Scientist: A tryptophan on one helix stands out in this site, with leucines, a methionine and several charged residues nearby. The target is a GINS subunit domain-containing protein from Thermoprotei, and the binder is a nanobody.

Target: MVLPLEAYLRLVKARRLMGSVRVLALRDLGRLPVDREWIEVRRGDEVSLPLWLALELSRRGYVELREGGLRDAELHRYHLLERGSKGGKLAEVREDVYLVAGLALGRLYREGSGESLVRADRMRSVLANLLDMRLGKLVNAVVSVGDRQPSEVTSVLEEMLLFKFLRRALEAWRSSVLGYAELWSR

Starting nanobody: QVQLVESGGGLVQAGGSLRLSCTASGYTGIIDVMAWYRQAPGKERELVAAITSSGLTAYADSVKGRFTISRDNTKNTVSLQMDSLKPEDTAVYYCNAMIFDDDNPRVSTFWGQGTQVTVSS

Computed backbone of the complex, before any changes:
Amino acid sequence: MVLPLEAYLRLVKARRLMGSVRVLALRDLGRLPVDREWIEVRRGDEVSLPLWLALELSRRGYVELREGGLRDAELHRYHLLERGSKGGKLAEVREDVYLVAGLALGRLYREGSGESLVRADRMRSVLANLLDMRLGKLVNAVVSVGDRQPSEVTSVLEEMLLFKFLRRALEAWRSSVLGYAELWSR
Amino acid sequence: QVQLVESGGGLVQAGGSLRLSCTASGYTGIIDVMAWYRQAPGKERELVAAITSSGLTAYADSVKGRFTISRDNTKNTVSLQMDSLKPEDTAVYYCNAMIFDDDNPRVSTFWGQGTQVTVSS
Repeated sequence: MVLPLEAYLRLVKARRLMGSVRVLALRDLGRLPVDREWIEVRRGDEVSLPLWLALELSRRGYVELREGGLRDAELHRYHLLERGSKGGKLAEVREDVYLVAGLALGRLYREGSGESLVRADRMRSVLANLLDMRLGKLVNAVVSVGDRQPSEVTSVLEEMLLFKFLRRALEAWRSSVLGYAELWSR
Repeated sequence: QVQLVESGGGLVQAGGSLRLSCTASGYTGIIDVMAWYRQAPGKERELVAAITSSGLTAYADSVKGRFTISRDNTKNTVSLQMDSLKPEDTAVYYCNAMIFDDDNPRVSTFWGQGTQVTVSS
């Protein structure tokens, strides 16, 4: 890994933004260039668009995202599974859990009603607790002796990347502090 | 009438860098999406990178980590910094703009004439 963690996380975000999401067209959009193809989109059509385009069109009221976020029940289920998981293992969650949780929160903030903001606050709290539990387990997996691959620890891409960086940093740190024995070498 | 003018193409050795630039004229507002597409001989035109007026960026997998898209909204200019170039990046690169006009239900799409990028082995 030759780049800072932030640079790799921007690459993960870029990959997420290229993913497909279903949208409902609220207007006749005309022909849209979607990667290698052109699609004709009429009012009432349900089509797949890359997320980066879907979000921009949604901001302007051209589309409505049909599948763009994590449901409250799904998030609570992940929280329960994580809390109940023994042996320090990370519970199985969607590979894109952070993306879909962020989309759900963003939608509630944009709705802006008192009810939506209360739901967002509750969702944010549950997500923060889930994140803290998973982070603790991820760090413990990094410090464990062994050659486990990131994919053996988690299916979440952002966490695999963090695991790799922490392992590399820990290896360098251990090498340095254990290397003081060399000061007595001839 | 919106016109897109690309610049910065050329011949470069593998591992080298180029910076493409595209300026939109004939529009007084902020352009909602600016993007770079490319087309290699015998291949379909494909998205390389896109940037929205809200600052979202997207990249094709083949260029991720090597290319950086940026924009200057005050000049309606989009740039593509291309580093670590490979022969596979050889193509005509096209500037693309999309305008979401409240007075027009359809998305308005504009294309530049293209600029050649050639990466030699």

Colleague: That is the target's Trp52, numbering each chain sequentially rather than by an antibody scheme. Every structure and binding outcome here is a prediction, and nothing is measured.

Scientist: The first round changes serine 53 to arginine and serine 54 to lysine, in CDR2. What happens?

Colleague: The variant scores far below the starting design, which stays. Both serines hydrogen-bond to target Glu56, and Ser54 also rests against target Arg59. After the mutations, no reliable binding arrangement is predicted. Positive charges might seem to suit a glutamate, but these long side chains may be crowded or repelled by target Arg59 and Arg60.

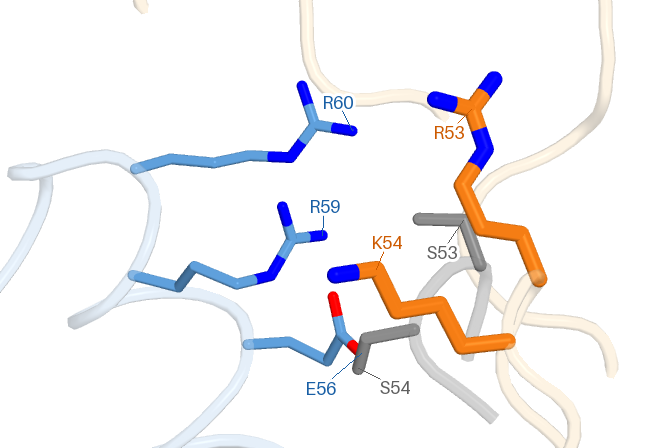
Serine 53 to arginine and serine 54 to lysine near target Glu56, Arg59 and Arg60, with old side chains gray, new ones orange and target residues blue. Here and below, any dashes link polar atoms that lie close in one sampled model; only those that persist from model to model count as bonds in the text.

Scientist: What about serine 53 to glycine and threonine 57 to aspartate in CDR2, with phenylalanine 100 to leucine and asparagine 104 to threonine in CDR3?

Colleague: That is a poorer predicted binder, so it is dropped. Gly53 cannot make the serine's bond to target Glu56, and binder Thr52 loses its own. Leu100 keeps the phenylalanine's contacts with target Leu57, Arg60 and Tyr62 but misses Glu56. Thr104 loses a backbone hydrogen bond with Tyr62, while position 57 remains peripheral. A weaker hold on Glu56 is a plausible cause, though no mutation is isolated.

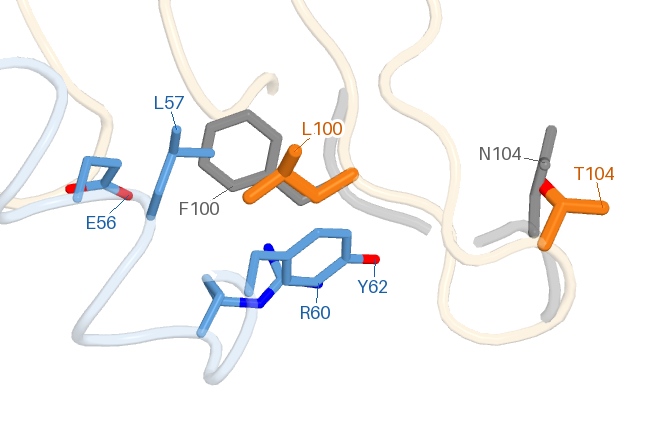
Phenylalanine 100 to leucine and asparagine 104 to threonine, with target Glu56, Leu57, Arg60 and Tyr62.

Scientist: And valine 33 to threonine in CDR1, with alanine 50 to leucine in CDR2?

Colleague: The modelled interface deteriorates sharply, and the pair is discarded. Both original residues lie against target Trp52, whereas the variant cannot be placed with confidence. Leucine may overfill the space that alanine leaves for the ring, but the threonine could contribute too.

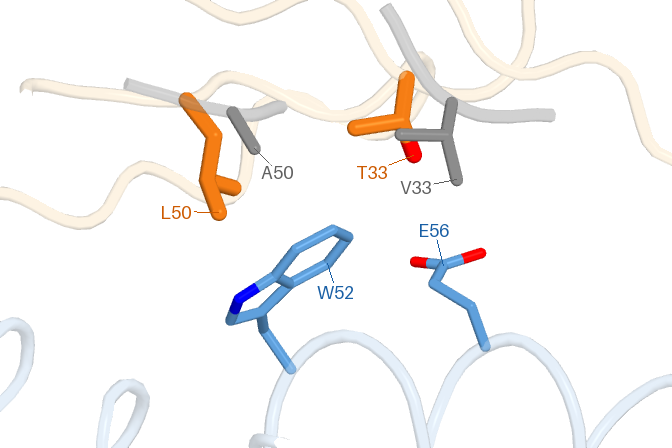
Valine 33 to threonine and alanine 50 to leucine, with target Trp52 and Glu56.

Scientist: How does alanine 58 to tryptophan fare, in CDR2?

Colleague: It is far inferior by the score, so alanine stays. Its methyl group nestles against target Met18 and Trp52, and with tryptophan there the prediction finds no convincing fit. This hydrophobic patch probably has no room for another large ring.

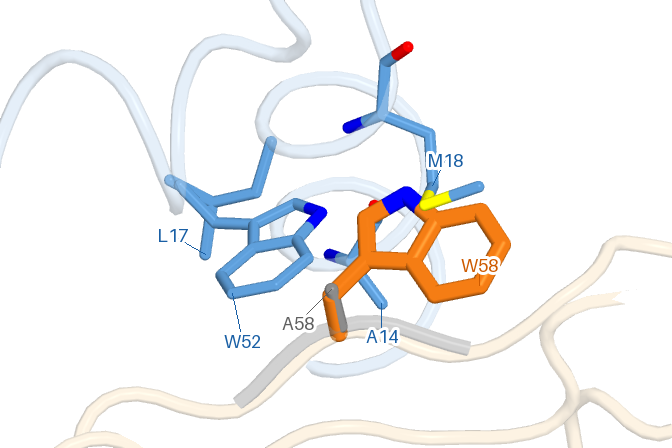
Alanine 58 to tryptophan, with the variant laid onto the earlier design's pose beside target Ala14, Leu17, Met18 and Trp52.

Scientist: What does threonine 57 to isoleucine do, next door?

Colleague: The modelled interface improves, making this the best design so far. Threonine only grazes target Leu17, and isoleucine does little more, brushing Ala14 as well. The gains are in its neighbours: binder Leu56 now meets target Leu17 and Trp52, and binder Tyr59 meets target Ala14. The isoleucine may help settle this stretch against the hydrophobic surface.

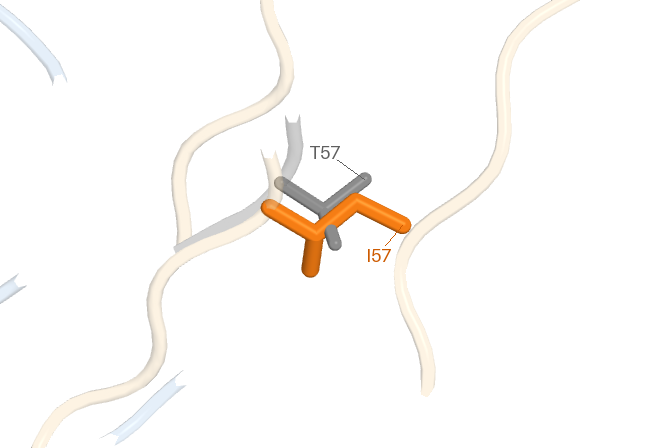
Threonine 57 to isoleucine, with no target residue close enough to be drawn.

Scientist: Suppose we change leucine 56 to tyrosine and tyrosine 59 to arginine in CDR2, plus aspartate 102 to glutamine and arginine 106 to lysine in CDR3?

Colleague: That scores below the best design so far and is set aside. Tyr56 keeps target Leu55 but trades Leu17 and Trp52 for Glu56 and Arg59. The binder's new Arg59 only skims target Ala14, where the tyrosine sat firmly. Gln102 and Lys106 lose salt bridges to target Arg60 and Glu40, respectively. Giving up hydrophobic contact may matter, but the causes cannot be separated.

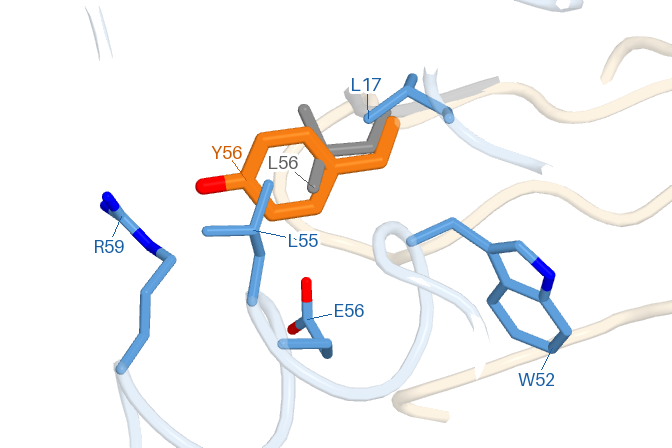
Leucine 56 to tyrosine, with target Leu17, Trp52, Leu55, Glu56 and Arg59.

Scientist: What comes of isoleucine 57 to glutamate and tyrosine 59 to asparagine in CDR2, with phenylalanine 100 to glutamine and aspartate 101 to leucine in CDR3?

Colleague: A much poorer predicted binder, and none of them is kept. No dependable pose remains. Polar side chains replace Ile57 and Tyr59 near target Ala14, and also the Phe100 ring that covers target Leu57 and Tyr62, so both patches probably suffer. Asp101 had a backbone hydrogen bond with Tyr62, but its share in the result is unclear.

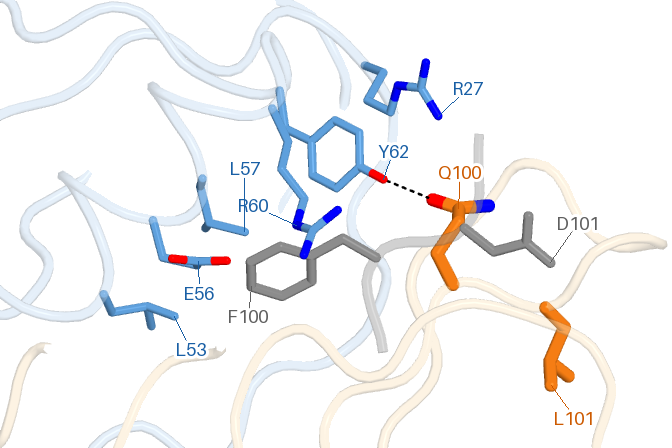
Phenylalanine 100 to glutamine and aspartate 101 to leucine, with target residues including Leu57, Arg60 and Tyr62.

Scientist: How about serine 53 to valine in CDR2 and threonine 109 to valine in CDR3?

Colleague: This pair is superior by the score and joins Ile57 in the best design so far. Val53 gives up the hydrogen bond to target Glu56, so that bond appears dispensable. Val109 lies against target Pro33 just as threonine did. Swapping a hydroxyl for a methyl may suit the nonpolar proline ring, although neither valine can be credited alone.

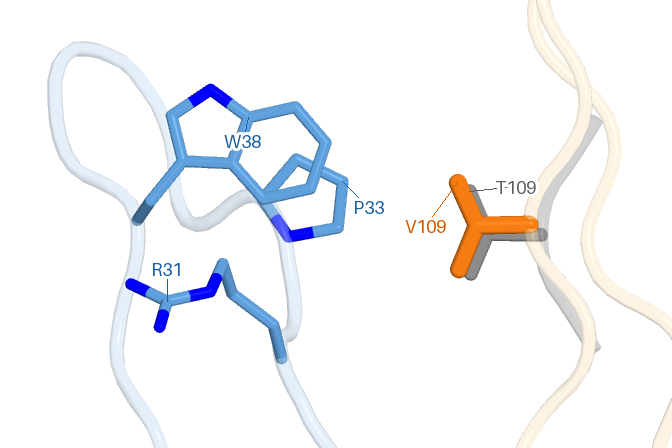
Threonine 109 to valine, with target Arg31, Pro33 and Trp38.

Scientist: And aspartate 102 to tyrosine by itself, in CDR3?

Colleague: It scores about level, so aspartate stays. The salt bridge to target Arg60 disappears, and the tyrosine finds no lasting partner. Elsewhere, framework Glu44 gains contact with target Arg36. The bridge seems to be optional.

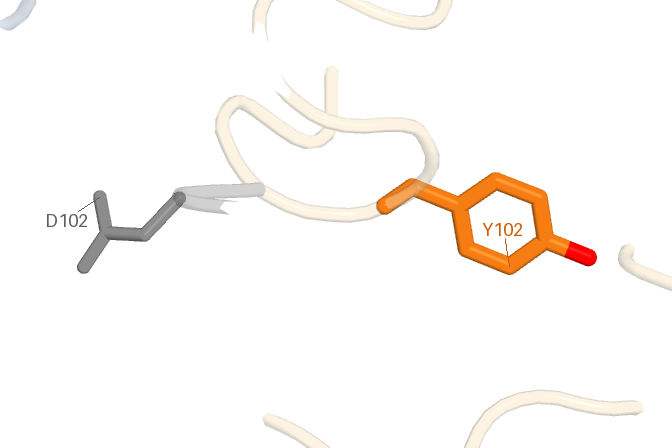
Aspartate 102 to tyrosine, with the old binder laid onto the new pose and no target residue close enough to be drawn.

Scientist: Does tyrosine 59 to phenylalanine, in CDR2, make a difference?

Colleague: The score is essentially unchanged, and tyrosine is retained. Phenylalanine keeps the contact with target Ala14 and adds Leu11. Either ring seems to suit that nonpolar helix face, with little role for the hydroxyl.

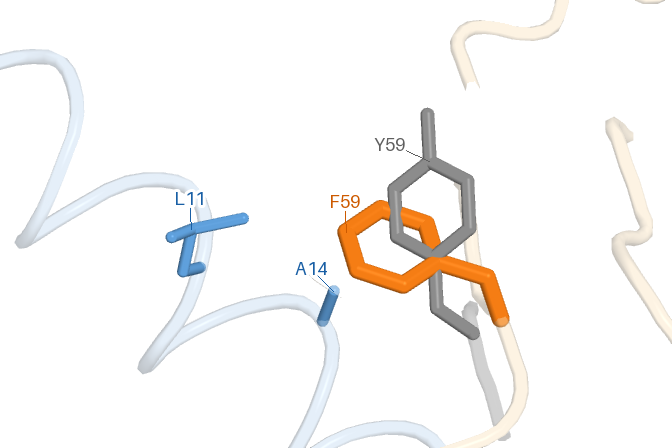
Tyrosine 59 to phenylalanine, with target Leu11 and Ala14.

Scientist: What happens with valine 33 to phenylalanine in CDR1 and isoleucine 57 to leucine in CDR2?

Colleague: The modelled interface deteriorates badly, so neither is adopted. Phe33 reaches beyond target Trp52 to Leu53 and Glu56, but binder Thr52 loses its contact with Trp52, and binder Ser54 comes away from target Arg59. The leucine at 57 stays as marginal as isoleucine. The new ring may wedge CDR2 away, though it is not tested alone.

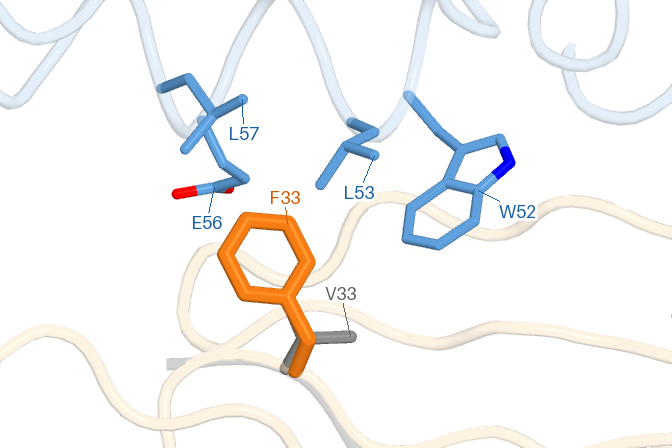
Valine 33 to phenylalanine, with target Trp52, Leu53, Glu56 and Leu57.

Scientist: And arginine 106 to glycine, in CDR3?

Colleague: It is neither better nor poorer as a predicted binder, so arginine remains. The arginine lies along target Leu29 and Gly30 and forms a salt bridge with Glu40. Glycine instead makes a backbone hydrogen bond with target Asp28, while binder Pro105 takes over Leu29 and Gly30. The loop apparently adjusts enough to compensate.

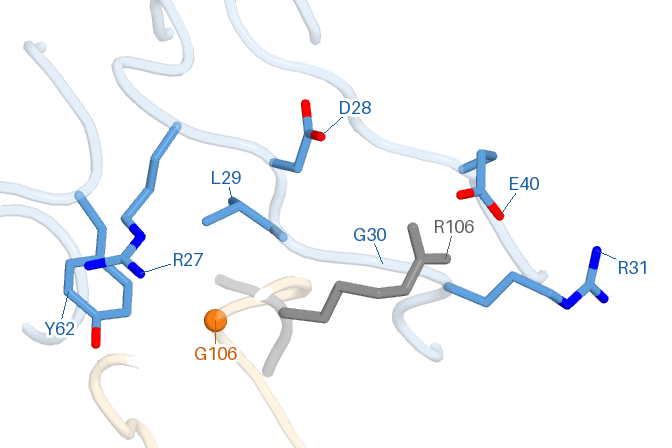
Arginine 106 to glycine, with target residues including Asp28, Leu29, Gly30 and Glu40.

Scientist: How does a round fare with threonine 52 to aspartate and valine 53 to lysine in CDR2, plus aspartate 101 to tryptophan and asparagine 104 to glutamate in CDR3?

Colleague: It scores far below the best design so far and is dropped. The prediction cannot settle on a bound arrangement. Binder Thr52 touched target Trp52 and hydrogen-bonded to Glu56, which an aspartate would probably repel. Lys53 again puts positive charge near the target's arginines. Asp101 and Asn104 had backbone hydrogen bonds with target Tyr62 and Arg27, respectively, and their replacements may also matter.

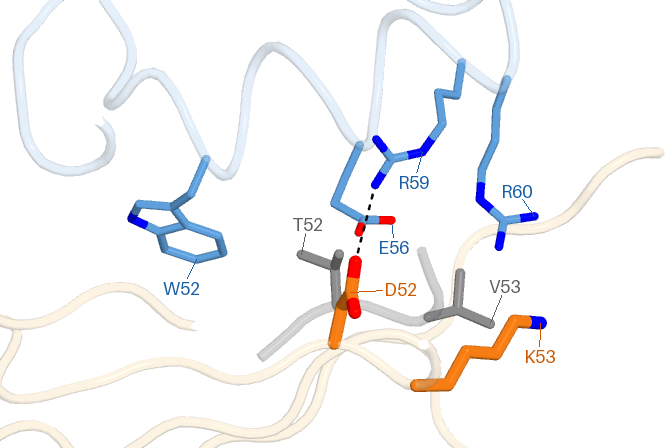
Threonine 52 to aspartate and valine 53 to lysine, with target Trp52, Glu56, Arg59 and Arg60.

Scientist: What about leucine 56 to isoleucine in CDR2 and aspartate 102 to glutamate in CDR3?

Colleague: The variant is inferior by the score, so both originals stay. Ile56 still meets target Leu17, Trp52 and Leu55, while Glu102 loses the salt bridge to target Arg60. Since tyrosine lost that bridge at no apparent cost, the contacts do not explain this decline.

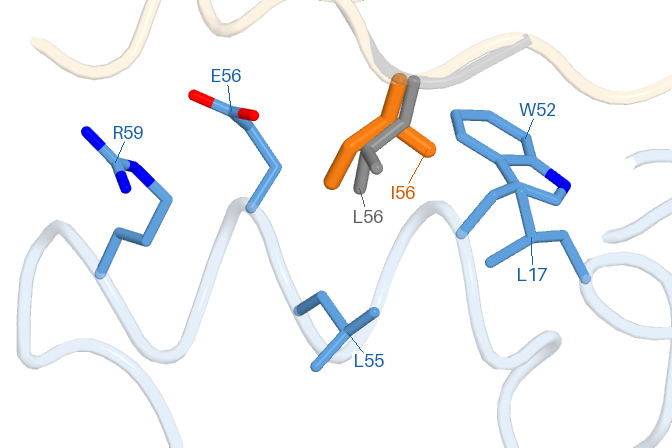
Leucine 56 to isoleucine, with target Leu17, Trp52, Leu55, Glu56 and Arg59.

Scientist: And valine 109 to tryptophan, in CDR3?

Colleague: That gives a much poorer predicted binder, and valine stays. The tryptophan leaves target Pro33 for Trp38. Framework Tyr37 loses its hydrogen bond to the Pro33 backbone and its contact with target Asp35, and framework Glu46 sits less closely against target Arg36. The ring is probably too bulky for a spot that fits valine or threonine.

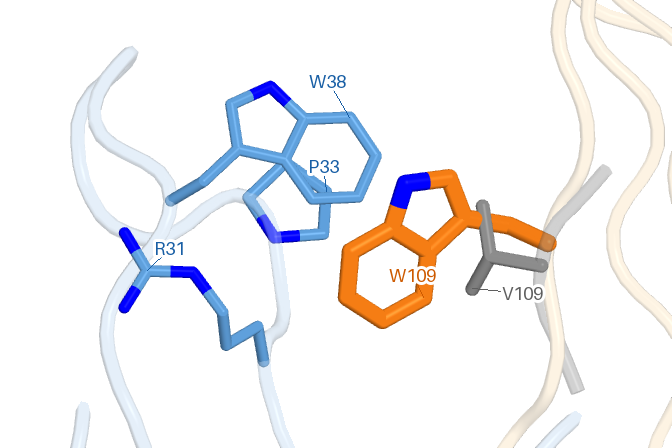
Valine 109 to tryptophan, with target Arg31, Pro33 and Trp38.

Scientist: What follows from valine 33 to isoleucine in CDR1, valine 53 to isoleucine in CDR2, and arginine 106 to proline and valine 109 to threonine in CDR3?

Colleague: The score holds roughly steady, and the best design so far stands. Ile33 adds target Glu56 to its Trp52 contact, Ile53 stays marginal, and Thr109 keeps target Pro33. Pro106 trades target Gly30 and Glu40 for Arg27 and Tyr62. Framework Asp61 gains a salt bridge to target Arg15, but binder Thr52 and Leu56 slip off Trp52. The gains and losses may cancel.

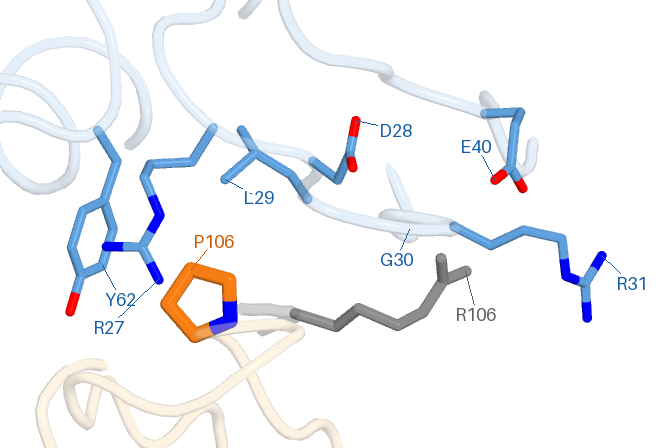
Arginine 106 to proline, with target residues including Arg27, Leu29, Glu40 and Tyr62.

Scientist: And isoleucine 30 to proline and valine 33 to serine in CDR1, with asparagine 96 to serine and arginine 106 to tyrosine in CDR3?

Colleague: The modelled interface improves, and all four enter the best design so far. Tyr106 gives up the salt bridge to target Glu40, lies against Arg27 and Tyr62, and makes a backbone hydrogen bond with Asp28. Ser33 only brushes target Trp52, and neither Pro30 nor Ser96 holds a steady contact. Binder Ala58 gains target Leu17, and Tyr59 gains Leu11. Framework Tyr37 and Glu46 lose the same contacts as with Trp109, so those losses alone need not be costly. The new ring may help, but no mutation is isolated.

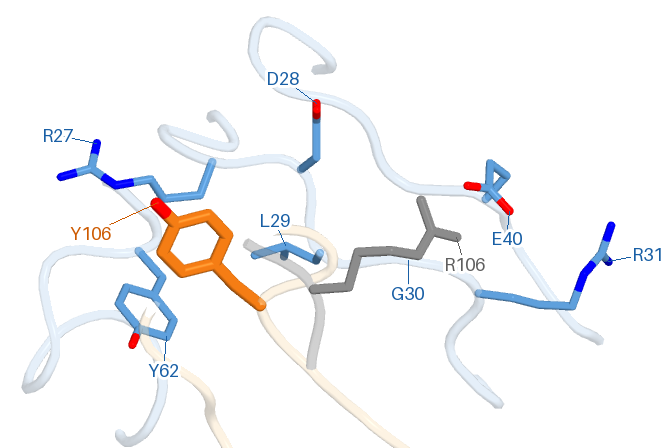
Arginine 106 to tyrosine, with target residues including Arg27, Asp28, Glu40 and Tyr62.

Scientist: Which design comes out best overall?

Colleague: That one. It scores far above the start, with a confidently predicted interface, and carries Pro30, Ser33, Val53, Ile57, Ser96, Tyr106 and Val109.

Final nanobody: QVQLVESGGGLVQAGGSLRLSCTASGYTGPIDSMAWYRQAPGKERELVAAITVSGLIAYADSVKGRFTISRDNTKNTVSLQMDSLKPEDTAVYYCSAMIFDDDNPYVSVFWGQGTQVTVSS

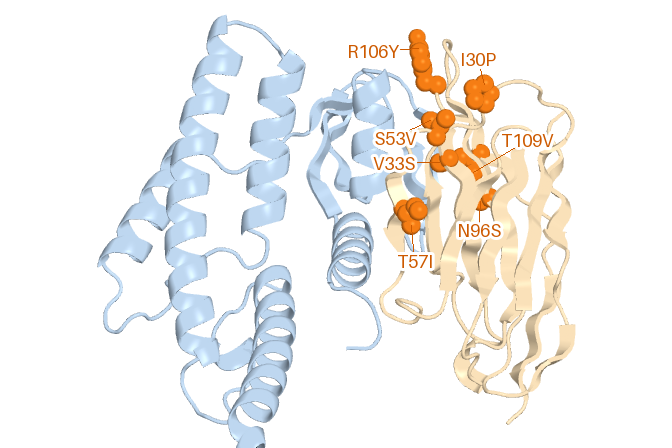
The whole final complex, with the target pale blue, the binder pale orange and side chains that differ from the start as orange spheres.

Scientist: So what does this target want from a binder?

Colleague: The predictions favor a close hydrophobic fit around target Trp52, Leu17 and Met18, with small binder residues at 50 and 58, leucines at 47 and 56, isoleucine at 57 and an aromatic ring at 59. Short hydroxyl side chains at 52 and 54 hydrogen-bond to target Glu56.

In CDR3, they favor Phe100 against target Leu57, Arg60 and Tyr62, backbone pairing from Val107 to target Leu29, and a compact residue at 109, which joins Tyr37, Met98 and Trp111 around target Pro33. Binder position 106 accepts varied side chains, and the salt bridges from 102 and 106 appear dispensable.

The predictions argue most directly against tryptophan at binder positions 58 and 109. On the less certain evidence of combined mutations, they also disfavor a large ring at 33, extra bulk at 50, charges at 52 through 54, and polar replacements at 57, 59 and 100.